Nanobody design against a bacterial DUF4145 domain

The target was a largely helical bacterial protein containing a DUF4145 domain.

Target sequence: MIRRLIETLIIESFEKNNISHTIKNQTGDFFYLSDLISKTLTESSWNLSRNARQALPKLKDIGDKSAHSRRFNAVRNDIDKINPQIRVVVQELVYLAGLK

Starting nanobody: QVQLQESGGGLVQAGGSLRLSCAASGGVSSILYMAWFRQAPGKAREFAAGILVKRGRTDYEDSVKGRFTISRDNAKNTMYLQMNSLKPEDTAVYYCAALSLEEDEDTGEPILDEYWGKGTQVTVSS

Predicted structure:
Amino acid sequence: MIRRLIETLIIESFEKNNISHTIKNQTGDFFYLSDLISKTLTESSWNLSRNARQALPKLKDIGDKSAHSRRFNAVRNDIDKINPQIRVVVQELVYLAGLK
Amino acid sequence: QVQLQESGGGLVQAGGSLRLSCAASGGVSSILYMAWFRQAPGKAREFAAGILVKRGRTDYEDSVKGRFTISRDNAKNTMYLQMNSLKPEDTAVYYCAALSLEEDEDTGEPILDEYWGKGTQVTVSS
């Protein structure tokens, strides 16, 4: 669930800034978690907090290791292990998306 | 505390439709995201659809895209899953889920909590 939330919040943040075209593939589908995180880290429209800059690469590493399955418990367990950093990332993305 | 109650499950023939409901109560103002998960017999629970509560942005698993529609009535704090063109492969227990985000009043730290309903059975016969 948290992975889907983070993906959705990233997409919403890019759409709020009218740059969602940069996070779509050639067929118009949105990228998955690993690529969305990479785009978030390099986007010039915002300044990520230090905590979010440190947390997002850790989530990307988990996403890369789990690229074949959103269903496997291993992906969920890996995200749960870094839960305090997830809370910081979610809070930052909610701000960027204009939801707070 | 958020409480979630599913309804609308049942038996339906292939090609048919069902509408699931998930009523949220308790601390509903902190709900950021709601989703439907499903678990077929002998399989892991898997994501089906999700919605970002305030903005209404939806997200779907590929296998249900175009057939399922998630929506929310903010006044009733109720999420829906309209399931059309049902297949036997859609047979599962469907779970409502929510993520809430709050701030600790004393520390300002984020509090992210996950809530689950008890599930409702959907059975699609051939």
């Amino acid at each position: 669930m948290i992975r889907r939330l983070i993906e959705t919040l990233i997409i919403e943040s890019f759409e709020k800034n009218n740059i969602s075209h940069t996070i779509k593939n050639q067929t118009g589908d949105f990228f998955y978690l690993s690529d969305l995180i990479s785009k978030t880290l390099t986007e010039s429209s915002w300044n990520l907090s230090r905590n979010a800059r440190q947390a997002l690469p850790k989530l990307k590493d988990i996403g890369d290791k789990s690229a074949h399955s959103r269903r496997f418990n291993a992906v969920r367990n890996d995200i749960d292990k870094i839960n305090p950093q997830i809370r910081v990332v979610v809070q930052e993305l909610v701000y960027l998306a204009g939801l707070k | 505390q958020v409480q979630l109650q599913e309804s609308g499950g049942g038996l339906v023939q292939a090609g048919g439709s069902l509408r699931l409901s998930c009523a949220a109560s308790g601390g509903v103002s902190s709900i950021l995201y709601m989703a439907w998960f499903r678990q077929a017999p002998g399989k892991a629970r898997e994501f089906a659809a999700g919605i970002l509560v305030k903005r209404g942005r939806t997200d779907y698993e590929d296998s249900v895209k175009g057939r399922f529609t998630i929506s929310r009535d903010n006044a009733k704090n109720t999420m829906y899953l309209q399931m059309n063109s049902l297949k036997p492969e859609d047979t599962a227990v469907y779970y409502c889920a929510a993520l809430s985000l709050e701030e600790d009043e004393d520390t300002g730290e984020p509090i992210l909590d996950e809530y689950w309903g008890k599930g409702t059975q959907v059975t699609v016969s051939s």

The site combined the target's N-terminal helix, bearing L5 and the charged R4, E12 and E15, with a C-terminal stretch running through V90, Q91 and V94 to L99. All structures were predictions, and effects on binding were inferred from their computed interface scores, not measured. Residues are numbered sequentially along each chain, with no antibody scheme. Each step mutated the incumbent, the best binder so far, and was compared with it.

The first step was Y33G + L101S. In CDR1, Y33 had rested on target M1, R4 and L5, while L101 in CDR3 had covered target V90 and V94. The variant was far inferior by the score, and the starting design stayed. No reliable pose was predicted, plausibly because both halves of the site lost hydrophobic cover at once.

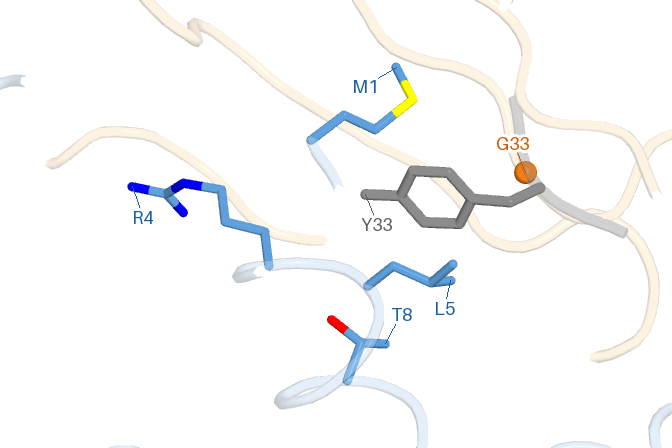
Y33G beside target M1, R4, L5 and T8, with the old side chain gray, the new one orange and target residues blue. Here and below, any dashes link polar atoms that lie close in one sampled model; the text counts only contacts that most of the models share.

L99T + L101W changed two CDR3 leucines, the first touching target M1, I2 and L5, the second V90 and V94. This pair was superior by the score and became the incumbent. T99 kept only target L5, but W101 added target Q91 to the valines, and binder E103 gained a hydrogen bond to target Y95. Broader coverage of the C-terminal helix probably outweighed the lost contacts.

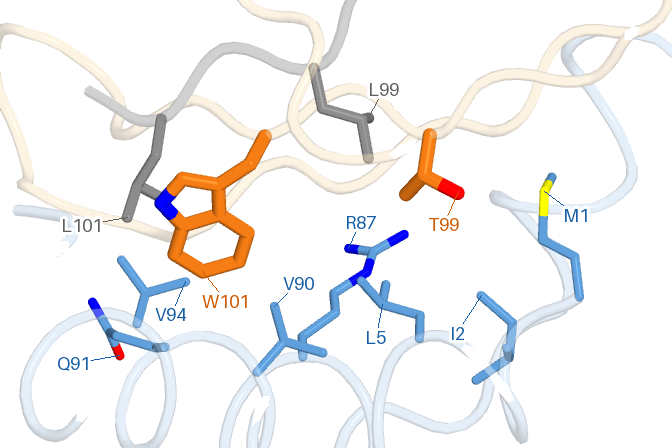
L99T + L101W with target M1, I2, L5, V90, Q91 and V94.

Next came L112A + Y115S in CDR3, where L112 had leaned on target V90 and Y115 had no stable partner. The score rated it inferior, and it was dropped. A112 touched target I82 instead, S115 still made no steady contact, and the bond to target Y95 disappeared. Alanine may be too short for this hydrophobic patch, though an indirect effect of Y115S is possible.

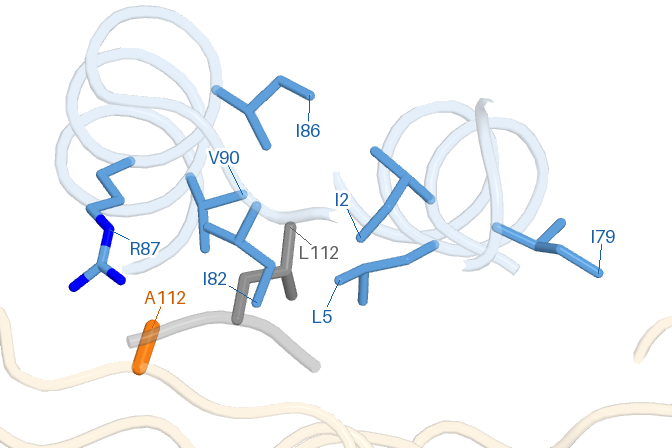
L112A near target I82, I86, R87 and V90.

R55G + E114D altered a CDR2 arginine and a CDR3 glutamate. R55 had formed a salt bridge with target E12, lain against target L99 and hydrogen-bonded to the target backbone at A97 and G98, while E114 had touched target M1. The outcome was inferior to the incumbent. D114 retained its contact, but G55 hardly reached the target, so losing the arginine's links between the two segments was the likelier cause.

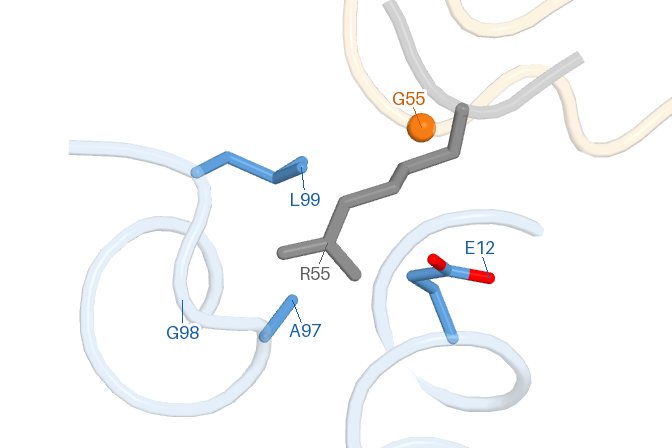
R55G with target E12, A97, G98 and L99.

In A97W + T99I, both in CDR3, the old alanine had contacted target M1 and the threonine target L5. By the score this was superior, and both mutations were carried forward. W97 covered target M1 and I2, and I99 held L5. The pose shifted, with binder Y33 leaving target M1 and R4 and binder L112 reaching target I82. Added nonpolar bulk seems to suit the target's greasy N-terminus.

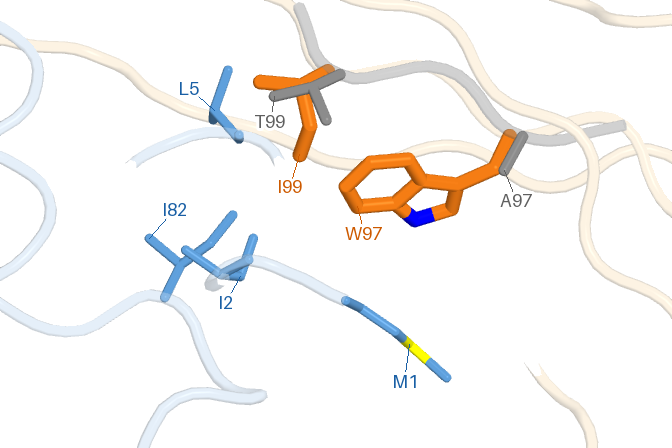
A97W + T99I with target M1, I2, L5 and I82.

The following step tried Y33L + D59K. Y33 now lay on target L5 and T8, and D59 in CDR2 formed a salt bridge with target R4, despite the like charge of target E7 nearby. The pair proved far inferior and was discarded. L33 kept both partners, whereas K59 had no lasting contact. A positive charge facing target R4 probably hurt, although the tyrosine's loss may also have counted.

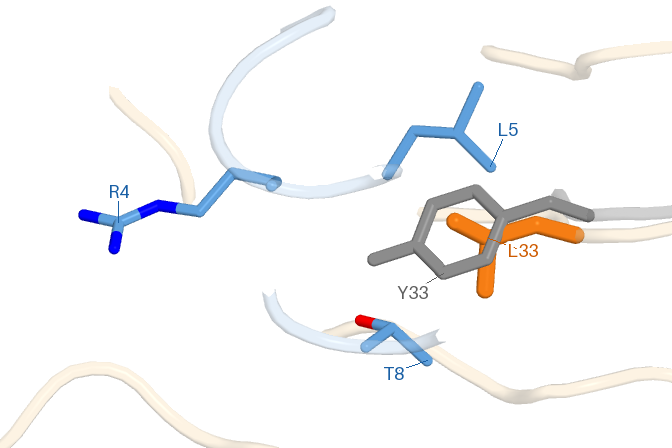
Y33L beside target R4, L5 and T8.

L52A + L112M replaced a CDR2 leucine nestled among target T8, L9, E12 and L99, and the leucine on target I82 and V90. The score placed it far below the incumbent. M112 kept its partners and added target I79, but A52 only grazed T8 and E12, and binder R55 and R57 lost packing. This suggests that L52 both filled a hollow and supported the neighbouring arginines.

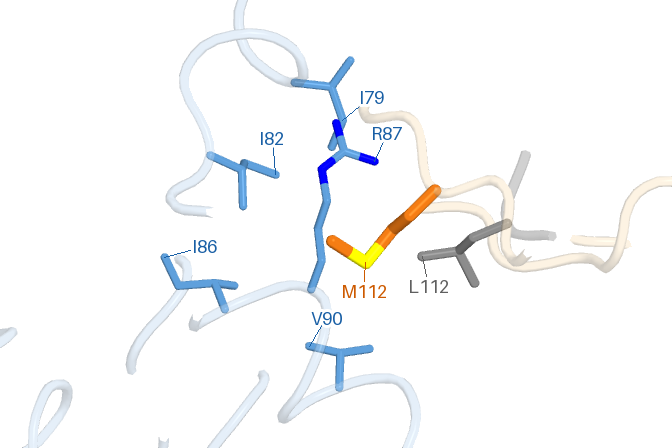
L112M with target I79, I82, I86, R87 and V90.

Y33N + D59W again changed the tyrosine on target L5 and T8 and the aspartate paired with target R4. It was far inferior by the score, so neither was kept. N33 touched only target L5, W59 lay on target T8, and binder R57 lost its packing on target I11 and E15. The new ring apparently could not replace the salt bridge and the tyrosine's coverage.

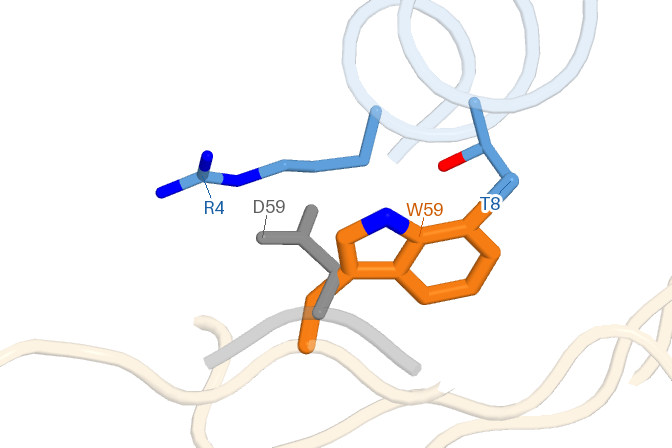
D59W near target R4 and T8.

With L52V + K54V, the step changed the leucine among target T8, L9, E12 and L99 and a CDR2 lysine that merely brushed target L99. A far inferior result left the incumbent in place. Both valines contacted only target L99. Valine is shorter than leucine and branches nearer the backbone, so it probably could not reach the N-terminal helix in the same way.

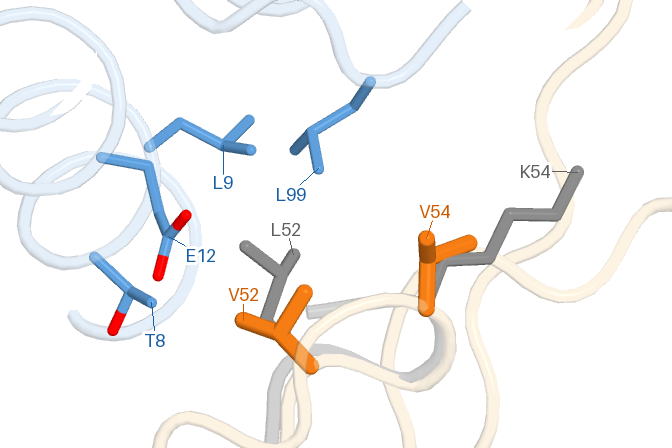
L52V + K54V with target T8, L9, E12 and L99.

L52V + P110K paired the same leucine mutation with a change to the CDR3 proline that sat on target R87 and Q91. This too was far inferior. In a shifted pose, V52 again missed target T8 and L9, K110 touched target Q91 and Y95, and binder E103 lost its hydrogen bond to Q91. Poorer packing at position 52 and a loop loosened without proline could both have contributed.

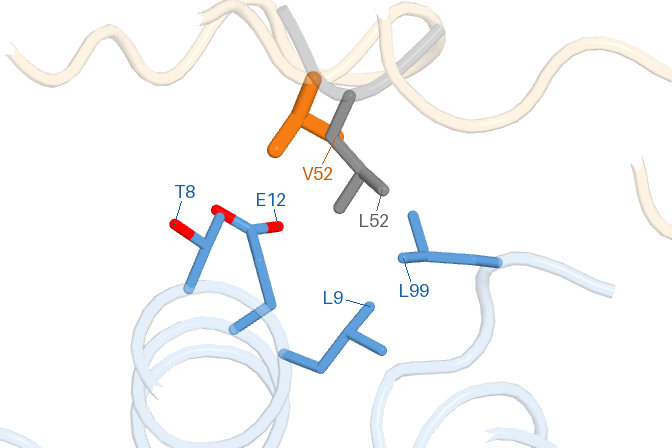
L52V with target T8, L9, E12 and L99.

R55H + R57H targeted both CDR2 arginines. R55 had linked target E12 to the backbone at A97 and G98, while R57 had lain on target T8 and I11 and formed salt bridges with E12 and E15. The variant ranked inferior and was set aside. H55 hydrogen-bonded to target E12 and H57 retained some packing, but the salt bridges vanished. Histidine, short and mostly neutral, seems a poor match for this acidic patch.

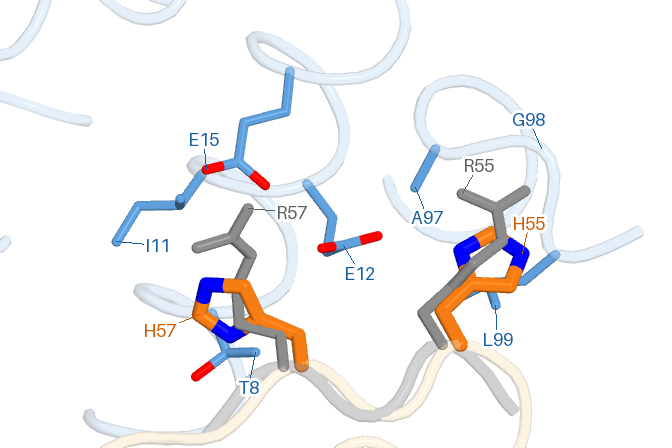
R55H + R57H with target T8, I11, E12, E15 and L99.

Then came L112F + E114D, at residues that had respectively covered target I82 and V90 and skimmed I82. The score favored the incumbent, making this pair inferior. F112 touched target I79, R87 and V90, D114 met target N77, and binder W101 lost target V90. The rigid ring may have displaced useful packing, and binder D113 also came near the like charge of target D80.

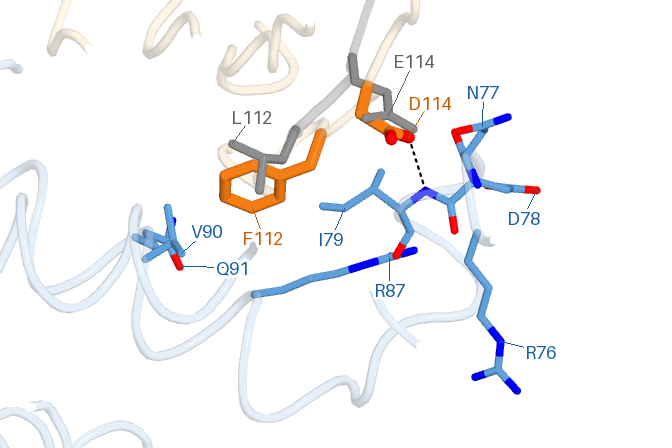
L112F + E114D with target N77, I79, R87 and V90.

D59N + E103M neutralized two acids, the partner of target R4 and the CDR3 glutamate hydrogen-bonded to target Q91 and Y95. The change was far inferior by the score and was not retained. The pose moved, N59 bonded to target T8 instead, and M103 scarcely met target Q91. Polar anchors were lost on both helices, and either could explain the decline.

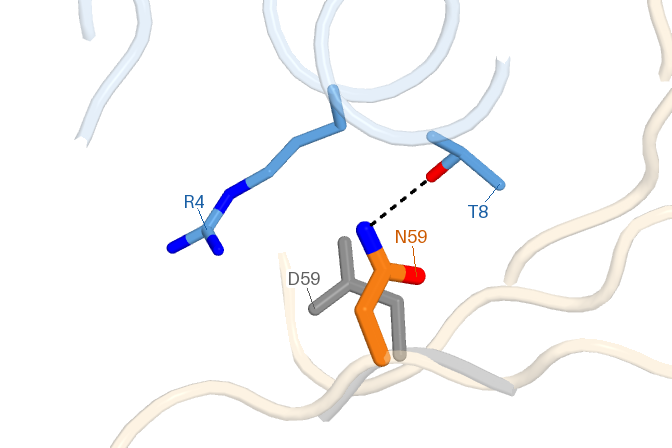
D59N beside target R4 and T8.

In CDR1, L32R + Y33F replaced a leucine spanning target L5, L9 and V94 and the tyrosine on target L5 and T8. This step also came out far inferior. F33 preserved the tyrosine's contacts, but R32 made only a glancing contact with target L99, and the pose shifted. A charged side chain was probably unwelcome on the hydrophobic seam between the helices.

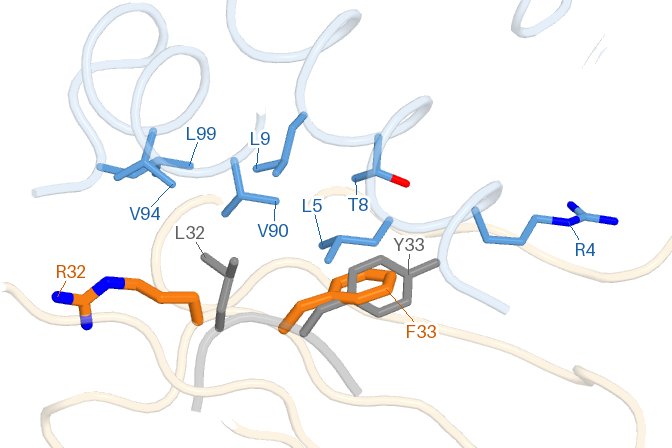
L32R + Y33F with target L5, T8, L9, V94 and L99.

W101Y + L112M changed the tryptophan on target V90, Q91 and V94 and the leucine on target I82 and V90. The pair was superior by the score and took over as incumbent. Y101 exchanged target V94 for K100, while M112 added target I86 and R87. Flexible methionine may fit this surface well, which would point to L52A as the problem in its earlier pairing, though neither mutation here was tested alone.

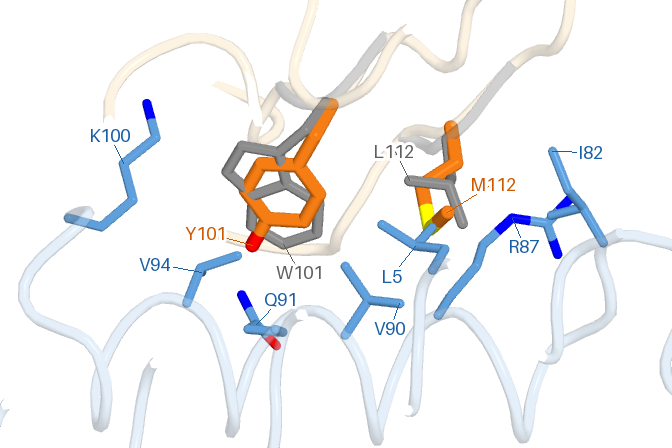
W101Y + L112M with target I82, R87, V90, Q91, V94 and K100.

Y33A + E103Y replaced the tyrosine on target L5 and T8 and the glutamate bonded to target Q91 and Y95. Against the new incumbent it was far inferior. A33 was nearly out of reach of target L5, and Y103 lay on target Q91 without either hydrogen bond. Lost packing and lost polar contacts probably compounded each other.

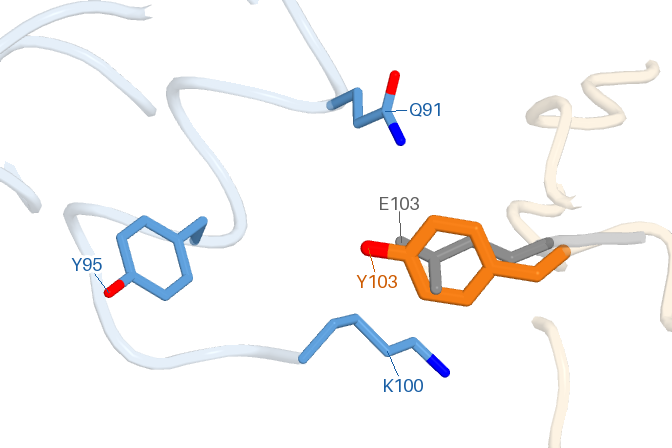
E103Y near target Q91, Y95 and K100.

D59Y + I99W put aromatic rings in place of the aspartate paired with target R4 and the isoleucine on target I2 and L5. The score judged it inferior, and the incumbent stood. Y59 touched target T8 and I11 and hydrogen-bonded to E12, while W99 reached target L5, V90 and V94. However, the pose shifted and binder L32 and Y33 both left target L5. The tryptophan may have crowded out CDR1, on top of the lost salt bridge.

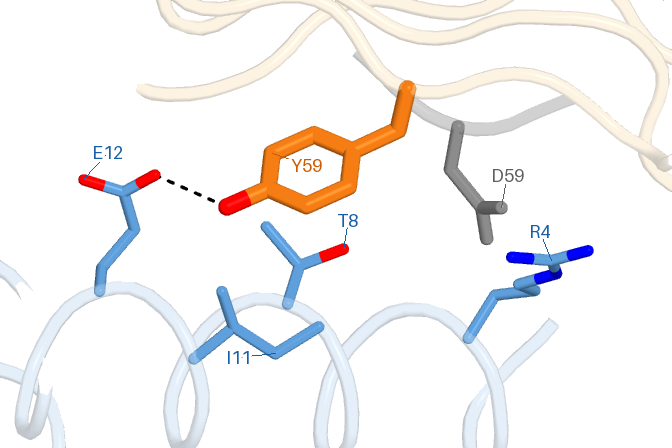
D59Y with target R4, T8, I11 and E12.

P110Y + M112F changed the proline on target R87 and Q91 and the methionine on target I82, I86, R87 and V90. It was far inferior by the score and was rejected. Y110 kept only target Q91, and F112 traded target I82 and I86 for I79. The binder shifted and lost packing on target R4, L5 and L9, suggesting that bulky rings here disturbed the whole fit.

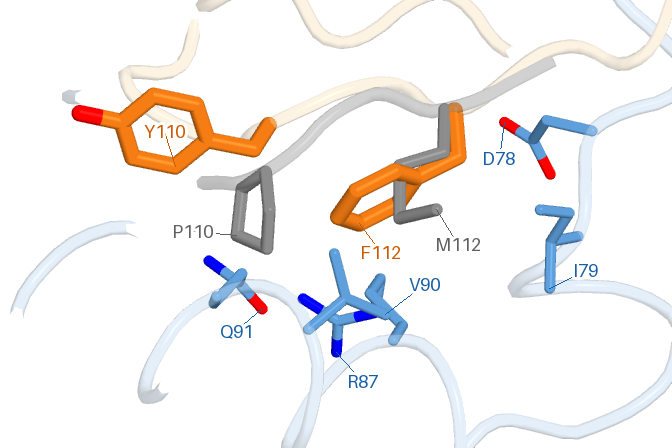
P110Y + M112F, with the old binder laid onto the new pose, near target I79, R87, V90 and Q91.

L52F + R55N altered the leucine among target T8, L9, E12 and L99 and the arginine linking target E12 to the C-terminal backbone. The result was inferior, leaving the incumbent unchanged. F52 kept all but target E12, and N55 hydrogen-bonded to E12 but lacked the salt bridge and backbone bonds. Binder R57 also left target T8 and I11. As with glycine and histidine, losing arginine's reach and charge was a likely cost.

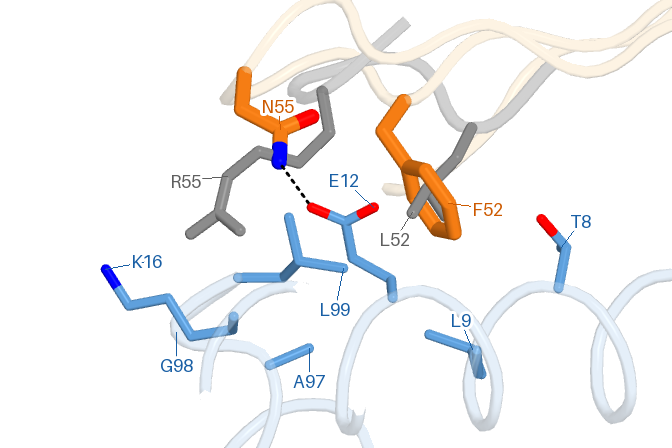
L52F + R55N with target T8, L9, E12, A97, G98 and L99.

The best design overall carried A97W + L99I + L101Y + L112M relative to the start, all in CDR3. It was far superior to the starting nanobody by the score, with a confidently predicted interface.

Final nanobody: QVQLQESGGGLVQAGGSLRLSCAASGGVSSILYMAWFRQAPGKAREFAAGILVKRGRTDYEDSVKGRFTISRDNAKNTMYLQMNSLKPEDTAVYYCWAISYEEDEDTGEPIMDEYWGKGTQVTVSS

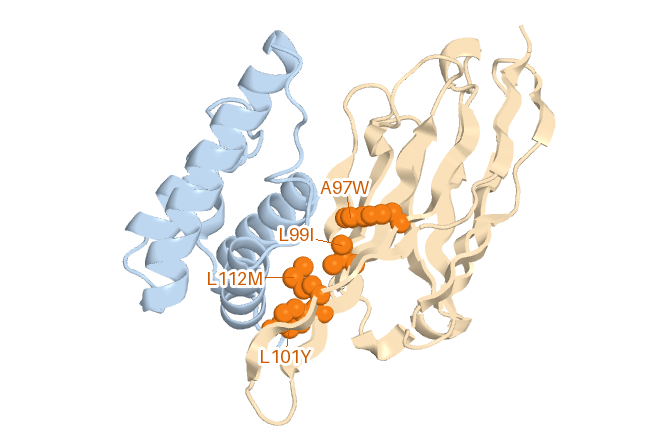
The final complex, with the target pale blue, the binder pale orange and side chains that differ from the start as orange spheres.

Because mutations came in pairs, preferences at single positions remain inferences. The predictions favor a binder that covers the target's hydrophobic surface across both helices. That meant binder L32 and Y33 over target L5, L52 between target L9 and L99, and W97 with I99 at the target's N-terminus. On the C-terminal side, they favor an aromatic residue at binder position 101, proline at 110 and flexible methionine at 112, around target V90.

Around this core, the predictions favor complementary polar groups: binder R55 and R57 facing target E12 and E15, binder D59 and E61 facing target R4, and binder E103 bonding to target Q91 and Y95. They argue against shrinking binder residues 33 or 52, placing a charge at 32, or giving up the salt bridges. Bulk was not favored everywhere, since designs with tryptophan at 99, tyrosine at 110 or phenylalanine at 112 were all predicted to bind less well.